# Mutational analysis of an antibody Fv designed against FKBP4

The target is the FKBP-type domain of human FKBP4, a peptidyl-prolyl cis-trans isomerase. The site is a hydrophobic pocket lined with aromatic side chains and surrounded by a rim of mixed charge.

Target sequence: GDRVFVHYTGWLLDGTKFDSSLDRKDKFSFDLGKGEVIKAWDIAIATMKVGEVCHITCKPEYAYGSAGSPPKIPPNATLVFEVELFEFK

Starting Fv: VH: QVQLVQSGAEVKKPGASVKVSCKASGYNFTYYFIHWVRQAPGQGLEWMGYINPEFGATSYHQNFKDRVTMTRDTSISTAYMELSRLRSDDTAVYYCARGPPLMKLNRKFGIWGQGTTVTVSS VL: DIVMSQSPSSLSASVGDRVTITCKSSQSLLMSTNNKNYLAWYQQKPGKSPKLLIYWASTRESGVPDRFSGSGSGTDFTLTISSLQPEDFATYYCQQSYNGYTFGQGTKLEIK

Folding the sequences together gives this model.
Amino acid sequence: GDRVFVHYTGWLLDGTKFDSSLDRKDKFSFDLGKGEVIKAWDIAIATMKVGEVCHITCKPEYAYGSAGSPPKIPPNATLVFEVELFEFK
Amino acid sequence: QVQLVQSGAEVKKPGASVKVSCKASGYNFTYYFIHWVRQAPGQGLEWMGYINPEFGATSYHQNFKDRVTMTRDTSISTAYMELSRLRSDDTAVYYCARGPPLMKLNRKFGIWGQGTTVTVSS
Amino acid sequence: DIVMSQSPSSLSASVGDRVTITCKSSQSLLMSTNNKNYLAWYQQKPGKSPKLLIYWASTRESGVPDRFSGSGSGTDFTLTISSLQPEDFATYYCQQSYNGYTFGQGTKLEIK
């Protein structure tokens, strides 16, 4: 239920970058464990400590599923993220 | 206060183009997507597409993809929607709306601009 | 596109009434990856932009009075106004965001 603050970069398996918070002025934040973000993130980020950098490989059933998220996330995509945890509140 | 403020009403002839602006304030413009939705007189709402302001990446509804261009200028926190080859049935109120970033799953339109009336008549 | 059908097209009701509006989608809006229904409800008053009431079928947007509630799952959804107020005169739209974005045709609510 804590609010977390991260920087991340996400890629498709072919190496195509589809999203990154590093190009923004502000960290990405969300309430952990509330379904605000993909399931893989709720699971993986809950295990992280402040200052940790984690690589997360997300099968589609833990990400955007068969629907995807056009145009960047095709149906049934496996995603790779690098996530750095800065803060719990 | 989070706001989206749109450009003023436009009157166009068939075959022309219109470019509607949507200026954001009160939040980090590149953090959220901007969606465009239109409403013809007496009709319901029709989603046209969105832009990710950080990268300029777009997704357009098939009915508009050959005629619509969505752009942004991050230096002035403004999104644009340009519709070309206007027809009389493009007469509508055009809204911009703030949608969540890719990583937020609620897909809600919590903040809307005031709307821009575009009238296409011969 | 996923088709969204609302019922009724219009209705009249009195202050204090319980009002229900239904919305049916041509396919399930339940996302298996997070068990959320990607269905929202919007209110639009004449001459105004739409206002978000409910998202994820049943989650009330901040600042929306608790007389507004959403229910349903899969293909069948309901917006309920438990005690109608004069300011609730408006057109109500459901919207799917499961795949693309599609609105229902609207339900016009008139206060007697």

All structures and effects described here are predictions, and none draws on measured binding data. Binder residues are marked HC (heavy chain) or LC (light chain) and numbered sequentially along each chain; unmarked residues belong to the target.

In the starting model, HC Met103 of CDR-H3 lies among Tyr8, Phe28, Ile38, Trp41 and Phe81, flanked by HC Leu102 and HC Leu105. CDR-H1, CDR-H2 and CDR-L1 meet the rim. Each mutant is compared with the baseline, the best design up to that point.

## HC Lys104Ala and LC Thr33Pro

The bottom line for this pair is far poorer predicted binding. In the baseline, HC Lys104 in CDR-H3 rests against Phe28 and Phe30 and hydrogen-bonds to the Ser29 backbone. LC Thr33 in CDR-L1 touches Glu61 and bonds to Lys39 through its backbone. Alanine removes reach, and proline may distort CDR-L1, but the mutant cannot be placed reliably and the two effects are not separated.

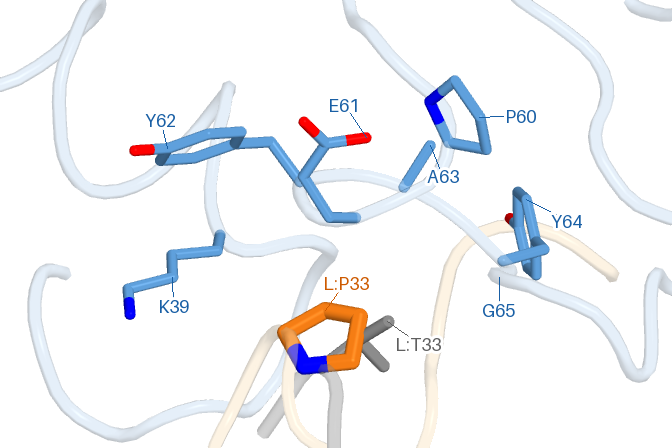
LC Thr33Pro near Lys39, Glu61 and Tyr64, with the old side chain gray, the new one orange and target residues blue. In every panel, a dashed line is a polar contact in that particular model; only those that persist from model to model count as bonds in the text.

## HC Leu102Pro and HC Leu105Arg

Relative to the baseline, modelled binding deteriorates sharply with these CDR-H3 mutations. HC Leu102 contacts Phe18, Asp19, Tyr64 and Ile73, and its backbone bonds to Tyr64. HC Leu105 covers Val37, Ile38 and Tyr64 and pairs backbone to backbone with Glu36. No dependable pose emerges, plausibly because proline constrains the loop, arginine brings charge to a nonpolar patch, or both.

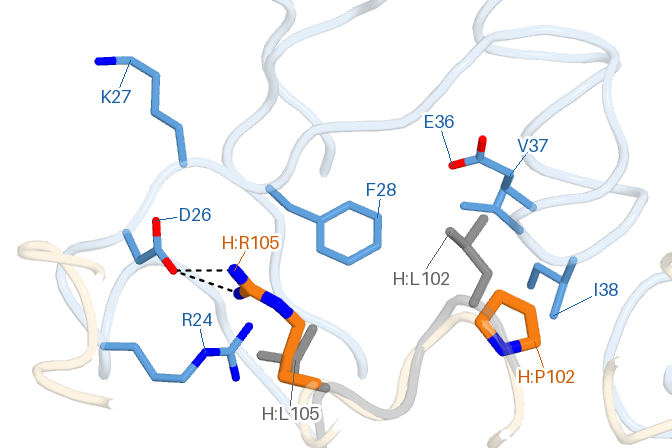
HC Leu102Pro and HC Leu105Arg, with the old binder laid onto the new pose, near Arg24, Phe28, Glu36 and Ile38.

## HC Met103Ile

The HC Met103Ile mutant is expected to lose much of its affinity. This mutation alone turns a fit among the pocket's aromatic rings into an uncertain placement. Methionine is long and flexible, whereas isoleucine branches next to the backbone, so the pocket appears to select for shape as well as hydrophobicity.

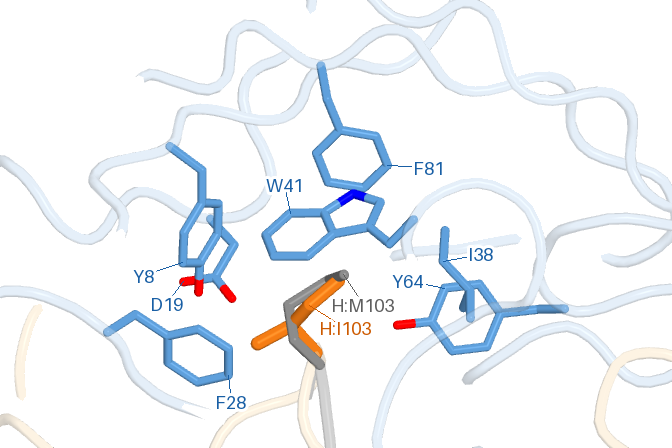
HC Met103Ile among Tyr8, Phe28, Ile38, Trp41 and Phe81.

## HC Phe55Val and HC Arg107Phe

The net result is much weaker computed binding. HC Phe55 in CDR-H2 originally leans on Asp19, while HC Arg107 in CDR-H3 only grazes Tyr64, Gly68 and Ser69. The mutant has no well-defined position on the target. These sparse contacts do not explain so large a loss.

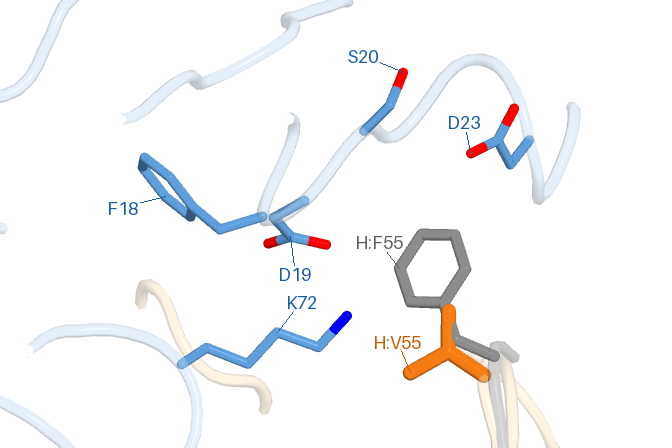
HC Phe55Val beside Phe18, Asp19 and Lys72.

## HC Met103Ile and HC Leu105Pro

Against the baseline, predicted binding falls steeply, and the pose is again unreliable. HC Met103Ile is already sufficient for a large loss. HC Pro105 also lacks the amide hydrogen that leucine can offer in backbone pairing with Glu36, although any added cost cannot be resolved here.

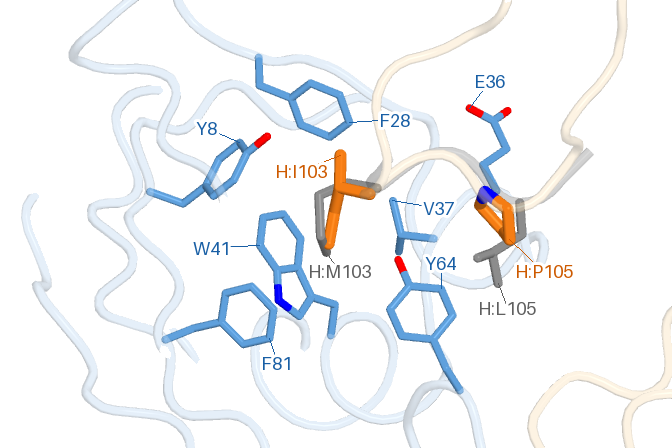
HC Met103Ile and HC Leu105Pro with Phe28, Glu36, Trp41 and Tyr64.

## HC Ser59Arg and HC Leu102Val

This mutant is predicted to lose affinity. In CDR-H2, HC Arg59 settles against Pro70, which serine only brushes. HC Val102 keeps the Asp19 contact and the backbone bond to Tyr64 but gives up packing with Phe18, Tyr64 and Ile73. The bond from LC Thr33 to Lys39 also disappears. Valine may be too short for this hydrophobic recess, though its effect is not isolated.

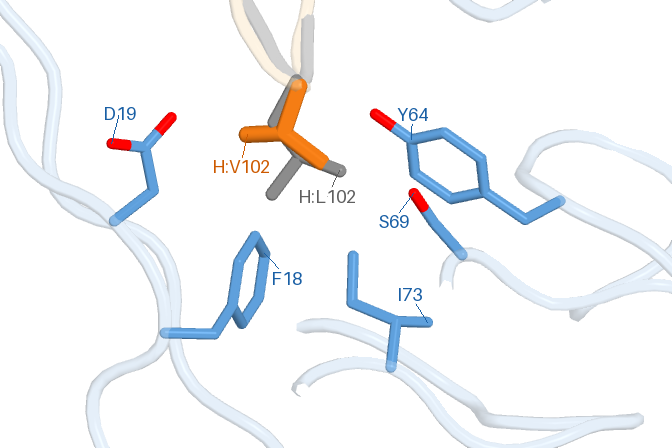
HC Leu102Val near Phe18, Asp19, Tyr64 and Ile73.

## HC Asn52Asp and HC Glu54Leu

The outcome for this CDR-H2 pair is improved predicted binding. HC Asn52 has no stable partner, whereas HC Asp52 forms a salt bridge with Lys72. HC Glu54 pairs with Arg24 but sits close to the acidic Asp19 and Asp23; leucine gives up that salt bridge and lies against Asp23 and Arg24. HC Leu102 also gains contact with Lys72.

Together the mutations move a negative charge from an acidic neighborhood to a basic partner, which probably accounts for the gain. Both enter the baseline.

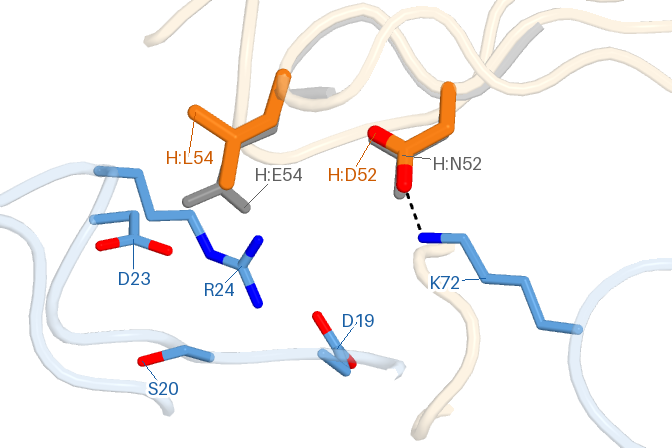
HC Asn52Asp and HC Glu54Leu with Asp19, Asp23, Arg24 and Lys72.

## HC Lys104Met

With HC Lys104Met, modelled binding persists about unchanged. Methionine keeps the Phe28 contact and adds Glu36, but loses Phe30 and the bond to the Ser29 backbone. It also removes a positive charge near Arg3, which may offset those losses. The baseline keeps lysine.

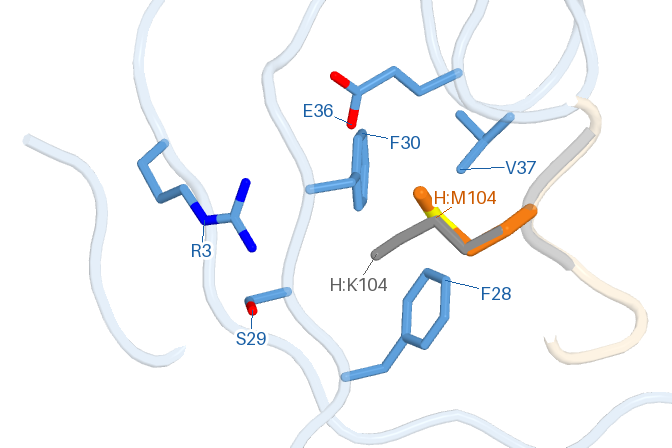
HC Lys104Met near Arg3, Phe28, Ser29 and Glu36.

## HC Met103Leu and LC Met31Tyr

This mutant is expected to bind less tightly. HC Leu103 retains the aromatic contacts in the pocket but no longer reaches Ile38. In CDR-L1, LC Tyr31 preserves contact with Ala67 and adds a bond to the Gly68 backbone. Less complete pocket filling is a reasonable explanation, but CDR-H1 contacts also shift, and neither mutation is tested alone.

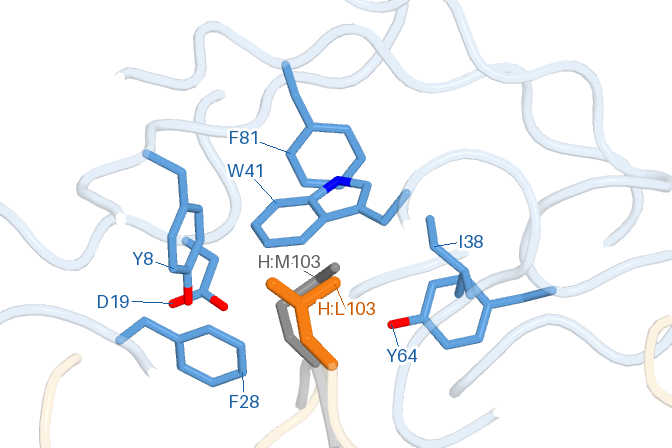
HC Met103Leu among Tyr8, Phe28, Ile38, Trp41 and Phe81.

## HC Tyr31Asp and HC Leu54Ser

On balance, predicted binding is essentially unaffected. In CDR-H1, HC Asp31 loses tyrosine's packing against Arg24 and Phe28 and sits near the like-charged Asp26. HC Ser54 loses Asp23 but hydrogen-bonds to Arg24, which also gains a salt bridge with HC Asp52. The new polar contacts may compensate for lost packing. Neither mutation is retained.

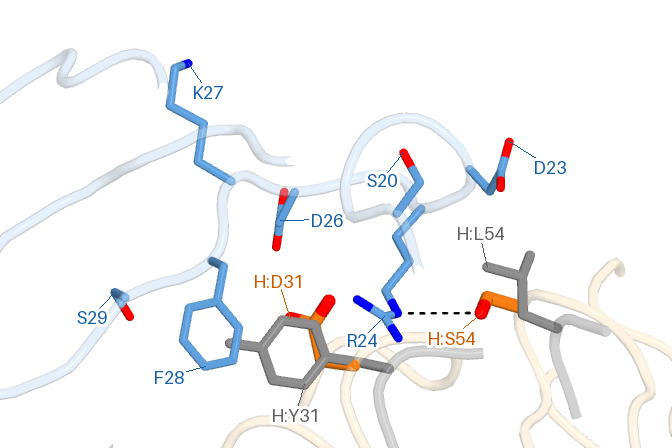
HC Tyr31Asp and HC Leu54Ser near Asp23, Arg24, Asp26 and Phe28.

## HC Phe33Tyr

Relative to the baseline, computed binding improves slightly with HC Phe33Tyr. This CDR-H1 phenylalanine makes no persistent target contact, and tyrosine only just reaches Lys72. Nearby, HC Phe55 gains Phe18 while HC Leu102 loses Lys72. The hydroxyl may suit this polar edge, although so light a contact is a weak explanation. The mutation is carried forward.

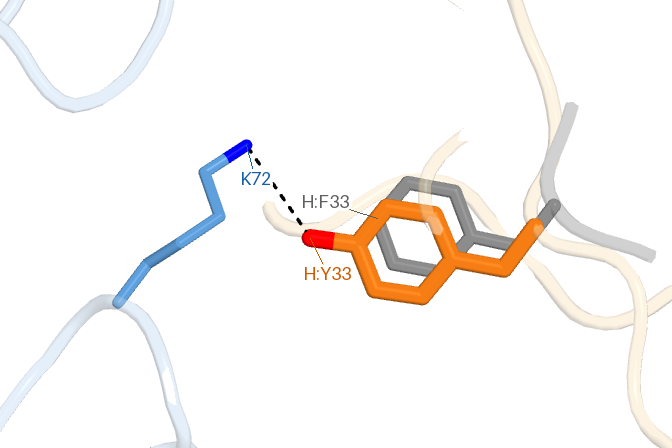
HC Phe33Tyr beside Lys72.

## HC Tyr33Glu

The HC Tyr33Glu mutant is predicted to lose affinity. Despite its complementary charge, glutamate forms no lasting contact with Lys72 or any other target residue, and LC Thr33 loses its bond to Lys39. Since phenylalanine and tyrosine both serve here with little target contact, the ring may help support the binder's loops. Tyrosine stays.

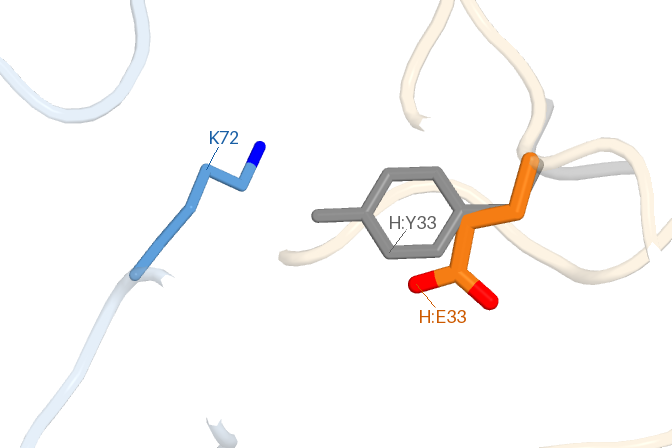
HC Tyr33Glu beside Lys72.

## HC Met103Trp and LC Thr33Lys

The overall result is far poorer modelled binding, with no trustworthy pose. Tryptophan is probably too bulky and rigid for the space that methionine occupies beside Trp41. LC Lys33 replaces a small residue touching both Glu61 and Lys39, so its charge could meet attraction or repulsion. The individual contributions remain unknown.

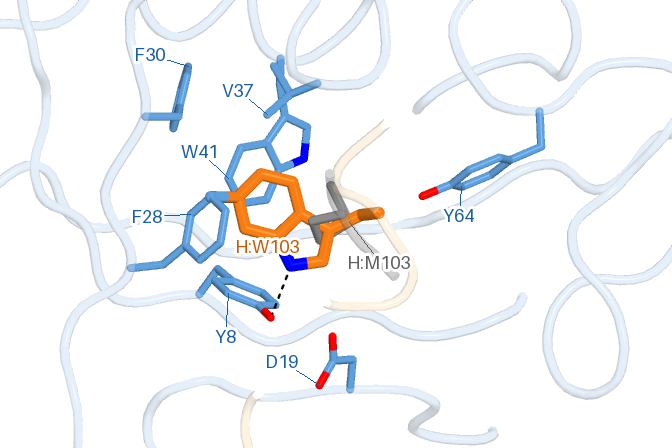
HC Met103Trp with Tyr8, Phe28, Trp41 and Tyr64.

## HC Thr30Asp and HC Leu102His

Compared with the baseline, predicted binding deteriorates greatly. HC Asp30 in CDR-H1 keeps threonine's contact with Arg24 and adds a backbone bond to it. HC His102 retains its backbone bond to Tyr64, but now lies against Asp19 and Lys72 instead of Phe18, Tyr64 and Ile73. Valine loses the same hydrophobic contacts, which suggests that the backbone bond cannot substitute for filling this recess.

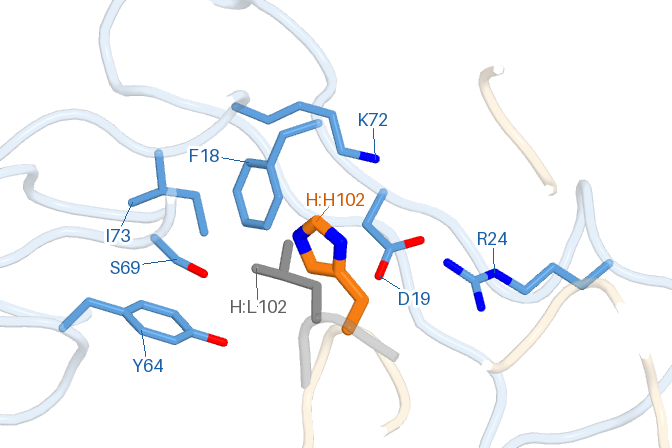
HC Leu102His near Phe18, Asp19, Tyr64, Lys72 and Ile73.

## HC Met103Leu and HC Leu105Trp

This mutant is expected to suffer a large loss of affinity. HC Leu103 again misses Ile38. HC Trp105 preserves backbone pairing with Glu36 and contact with Ile38 and Tyr64, but trades packing against Glu36 and Val37 for Ala63. Reshaping these neighboring side chains probably spoils the close fit of the CDR-H3 tip.

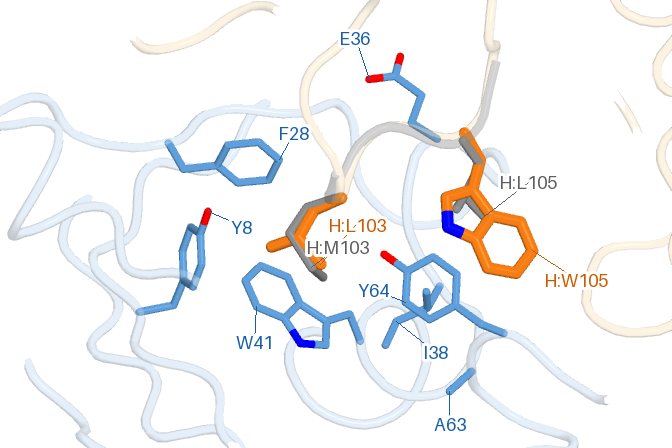
HC Met103Leu and HC Leu105Trp with Glu36, Ile38, Trp41, Ala63 and Tyr64.

## HC Phe55Asp and HC Lys104Arg

The bottom line here is slightly better predicted binding. HC Asp55 exchanges packing against Phe18 and Asp19 for a salt bridge with Lys72. HC Arg104 keeps the Phe28 contact and Ser29 backbone bond, loses Phe30 and remains near Arg3. Elsewhere, HC Asp52 gains a salt bridge with Arg24, and LC Thr33 bonds to the Ala63 backbone. Better charge pairing at the rim may explain the gain, though neither mutation can be credited alone. Both join the baseline.

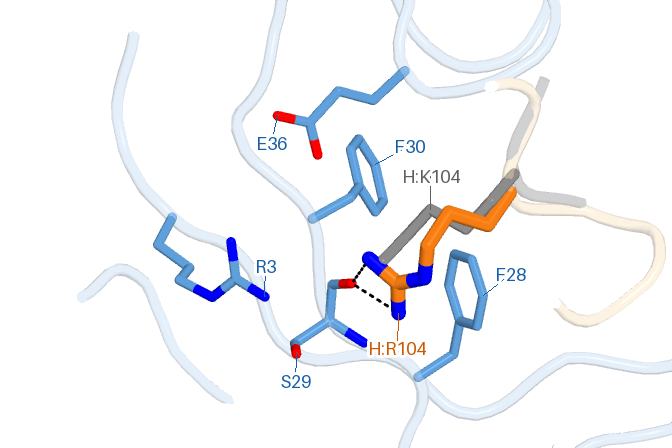
HC Lys104Arg near Arg3, Phe28, Ser29 and Phe30.

## HC Asn28Tyr and HC Thr30Ser

Modelled binding stays about level with the baseline after these CDR-H1 mutations. HC Tyr28 loses asparagine's hydrogen bonds to Asp26 and the Arg24 backbone, while HC Ser30 maintains threonine's backbone bond to Arg24. HC Tyr31 picks up bonds to both target residues, perhaps standing in for the asparagine. Neither mutation is kept.

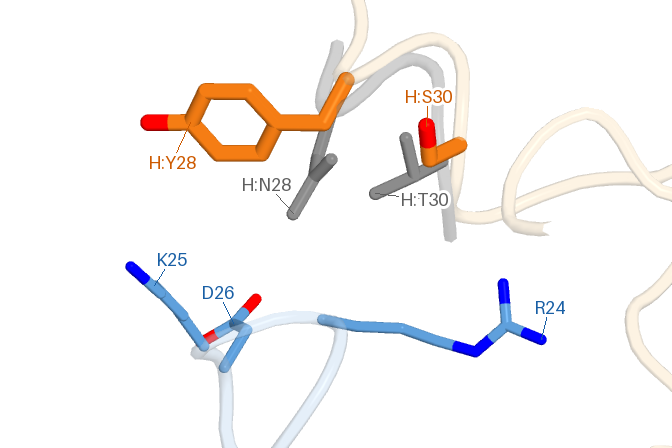
HC Asn28Tyr and HC Thr30Ser beside Arg24, Lys25 and Asp26.

## HC Leu105Trp and LC Asn34Leu

This mutant is predicted to have lower affinity. HC Trp105 again exchanges packing against Glu36 and Val37 for Ala63, this time adding a hydrogen bond to Tyr64. In CDR-L1, LC Leu34 cannot reproduce asparagine's bond to the Gly35 backbone and only skims the surface. The oversized ring, the lost polar contact or both may be responsible.

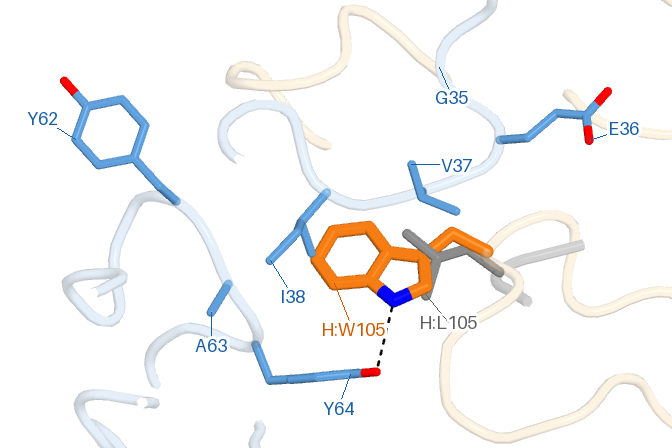
HC Leu105Trp near Glu36, Val37, Ala63 and Tyr64.

## HC Asn28Asp and HC Arg104Ala

The net effect on computed binding is negligible. HC Asp28 trades bonds with Arg24 and Asp26 for one to the Lys25 backbone, and its charge lies near Asp26. HC Ala104 still touches Phe28, losing both the Ser29 bond and the like-charge encounter with Arg3. This tolerance of alanine points to LC Thr33Pro as the likelier cause of the first mutant's loss, although the backgrounds differ. The baseline is unchanged.

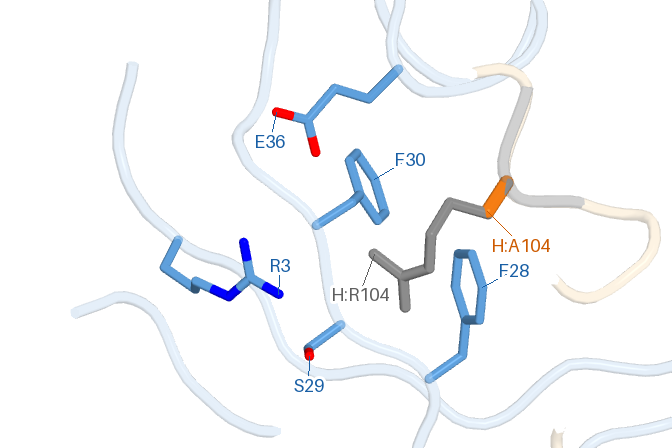
HC Arg104Ala near Arg3, Phe28 and Ser29.

## Final design and target preferences

The best design carries HC Phe33Tyr, HC Asn52Asp, HC Glu54Leu, HC Phe55Asp and HC Lys104Arg. Its predicted binding is far better than that of the starting Fv, and its interface is modelled with confidence.

Final Fv: VH: QVQLVQSGAEVKKPGASVKVSCKASGYNFTYYYIHWVRQAPGQGLEWMGYIDPLDGATSYHQNFKDRVTMTRDTSISTAYMELSRLRSDDTAVYYCARGPPLMRLNRKFGIWGQGTTVTVSS VL: DIVMSQSPSSLSASVGDRVTITCKSSQSLLMSTNNKNYLAWYQQKPGKSPKLLIYWASTRESGVPDRFSGSGSGTDFTLTISSLQPEDFATYYCQQSYNGYTFGQGTKLEIK

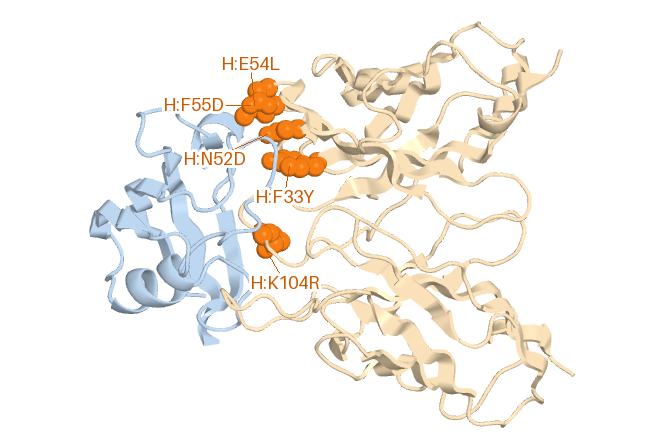
The whole final complex, with the target pale blue, the binder pale orange and side chains that differ from the start as orange spheres.

The predictions favor a closely fitted hydrophobic CDR-H3 tip. Flexible HC Met103 fills the aromatic pocket, HC Leu102 covers Phe18, Tyr64 and Ile73, and HC Leu105 lies over Val37 and Ile38 while pairing with the Glu36 backbone. Every mutant altering these residues fares worse, although only HC Met103Ile is tested alone. Branching next to the backbone, proline, large rings and charge are best avoided here.

At the rim, the predictions favor aspartates at HC 52 and HC 55 facing Lys72, with the former also reaching Arg24, and an uncharged HC 54 near Asp19 and Asp23. These preferences rest on paired mutations. HC 33 is best left aromatic, with tyrosine slightly ahead. Small polar residues at LC 33 and LC 34 bond to the target backbone and appear worth keeping. HC 104 accepts varied side chains, and HC 28 also seems permissive, making these the positions with the most room for change.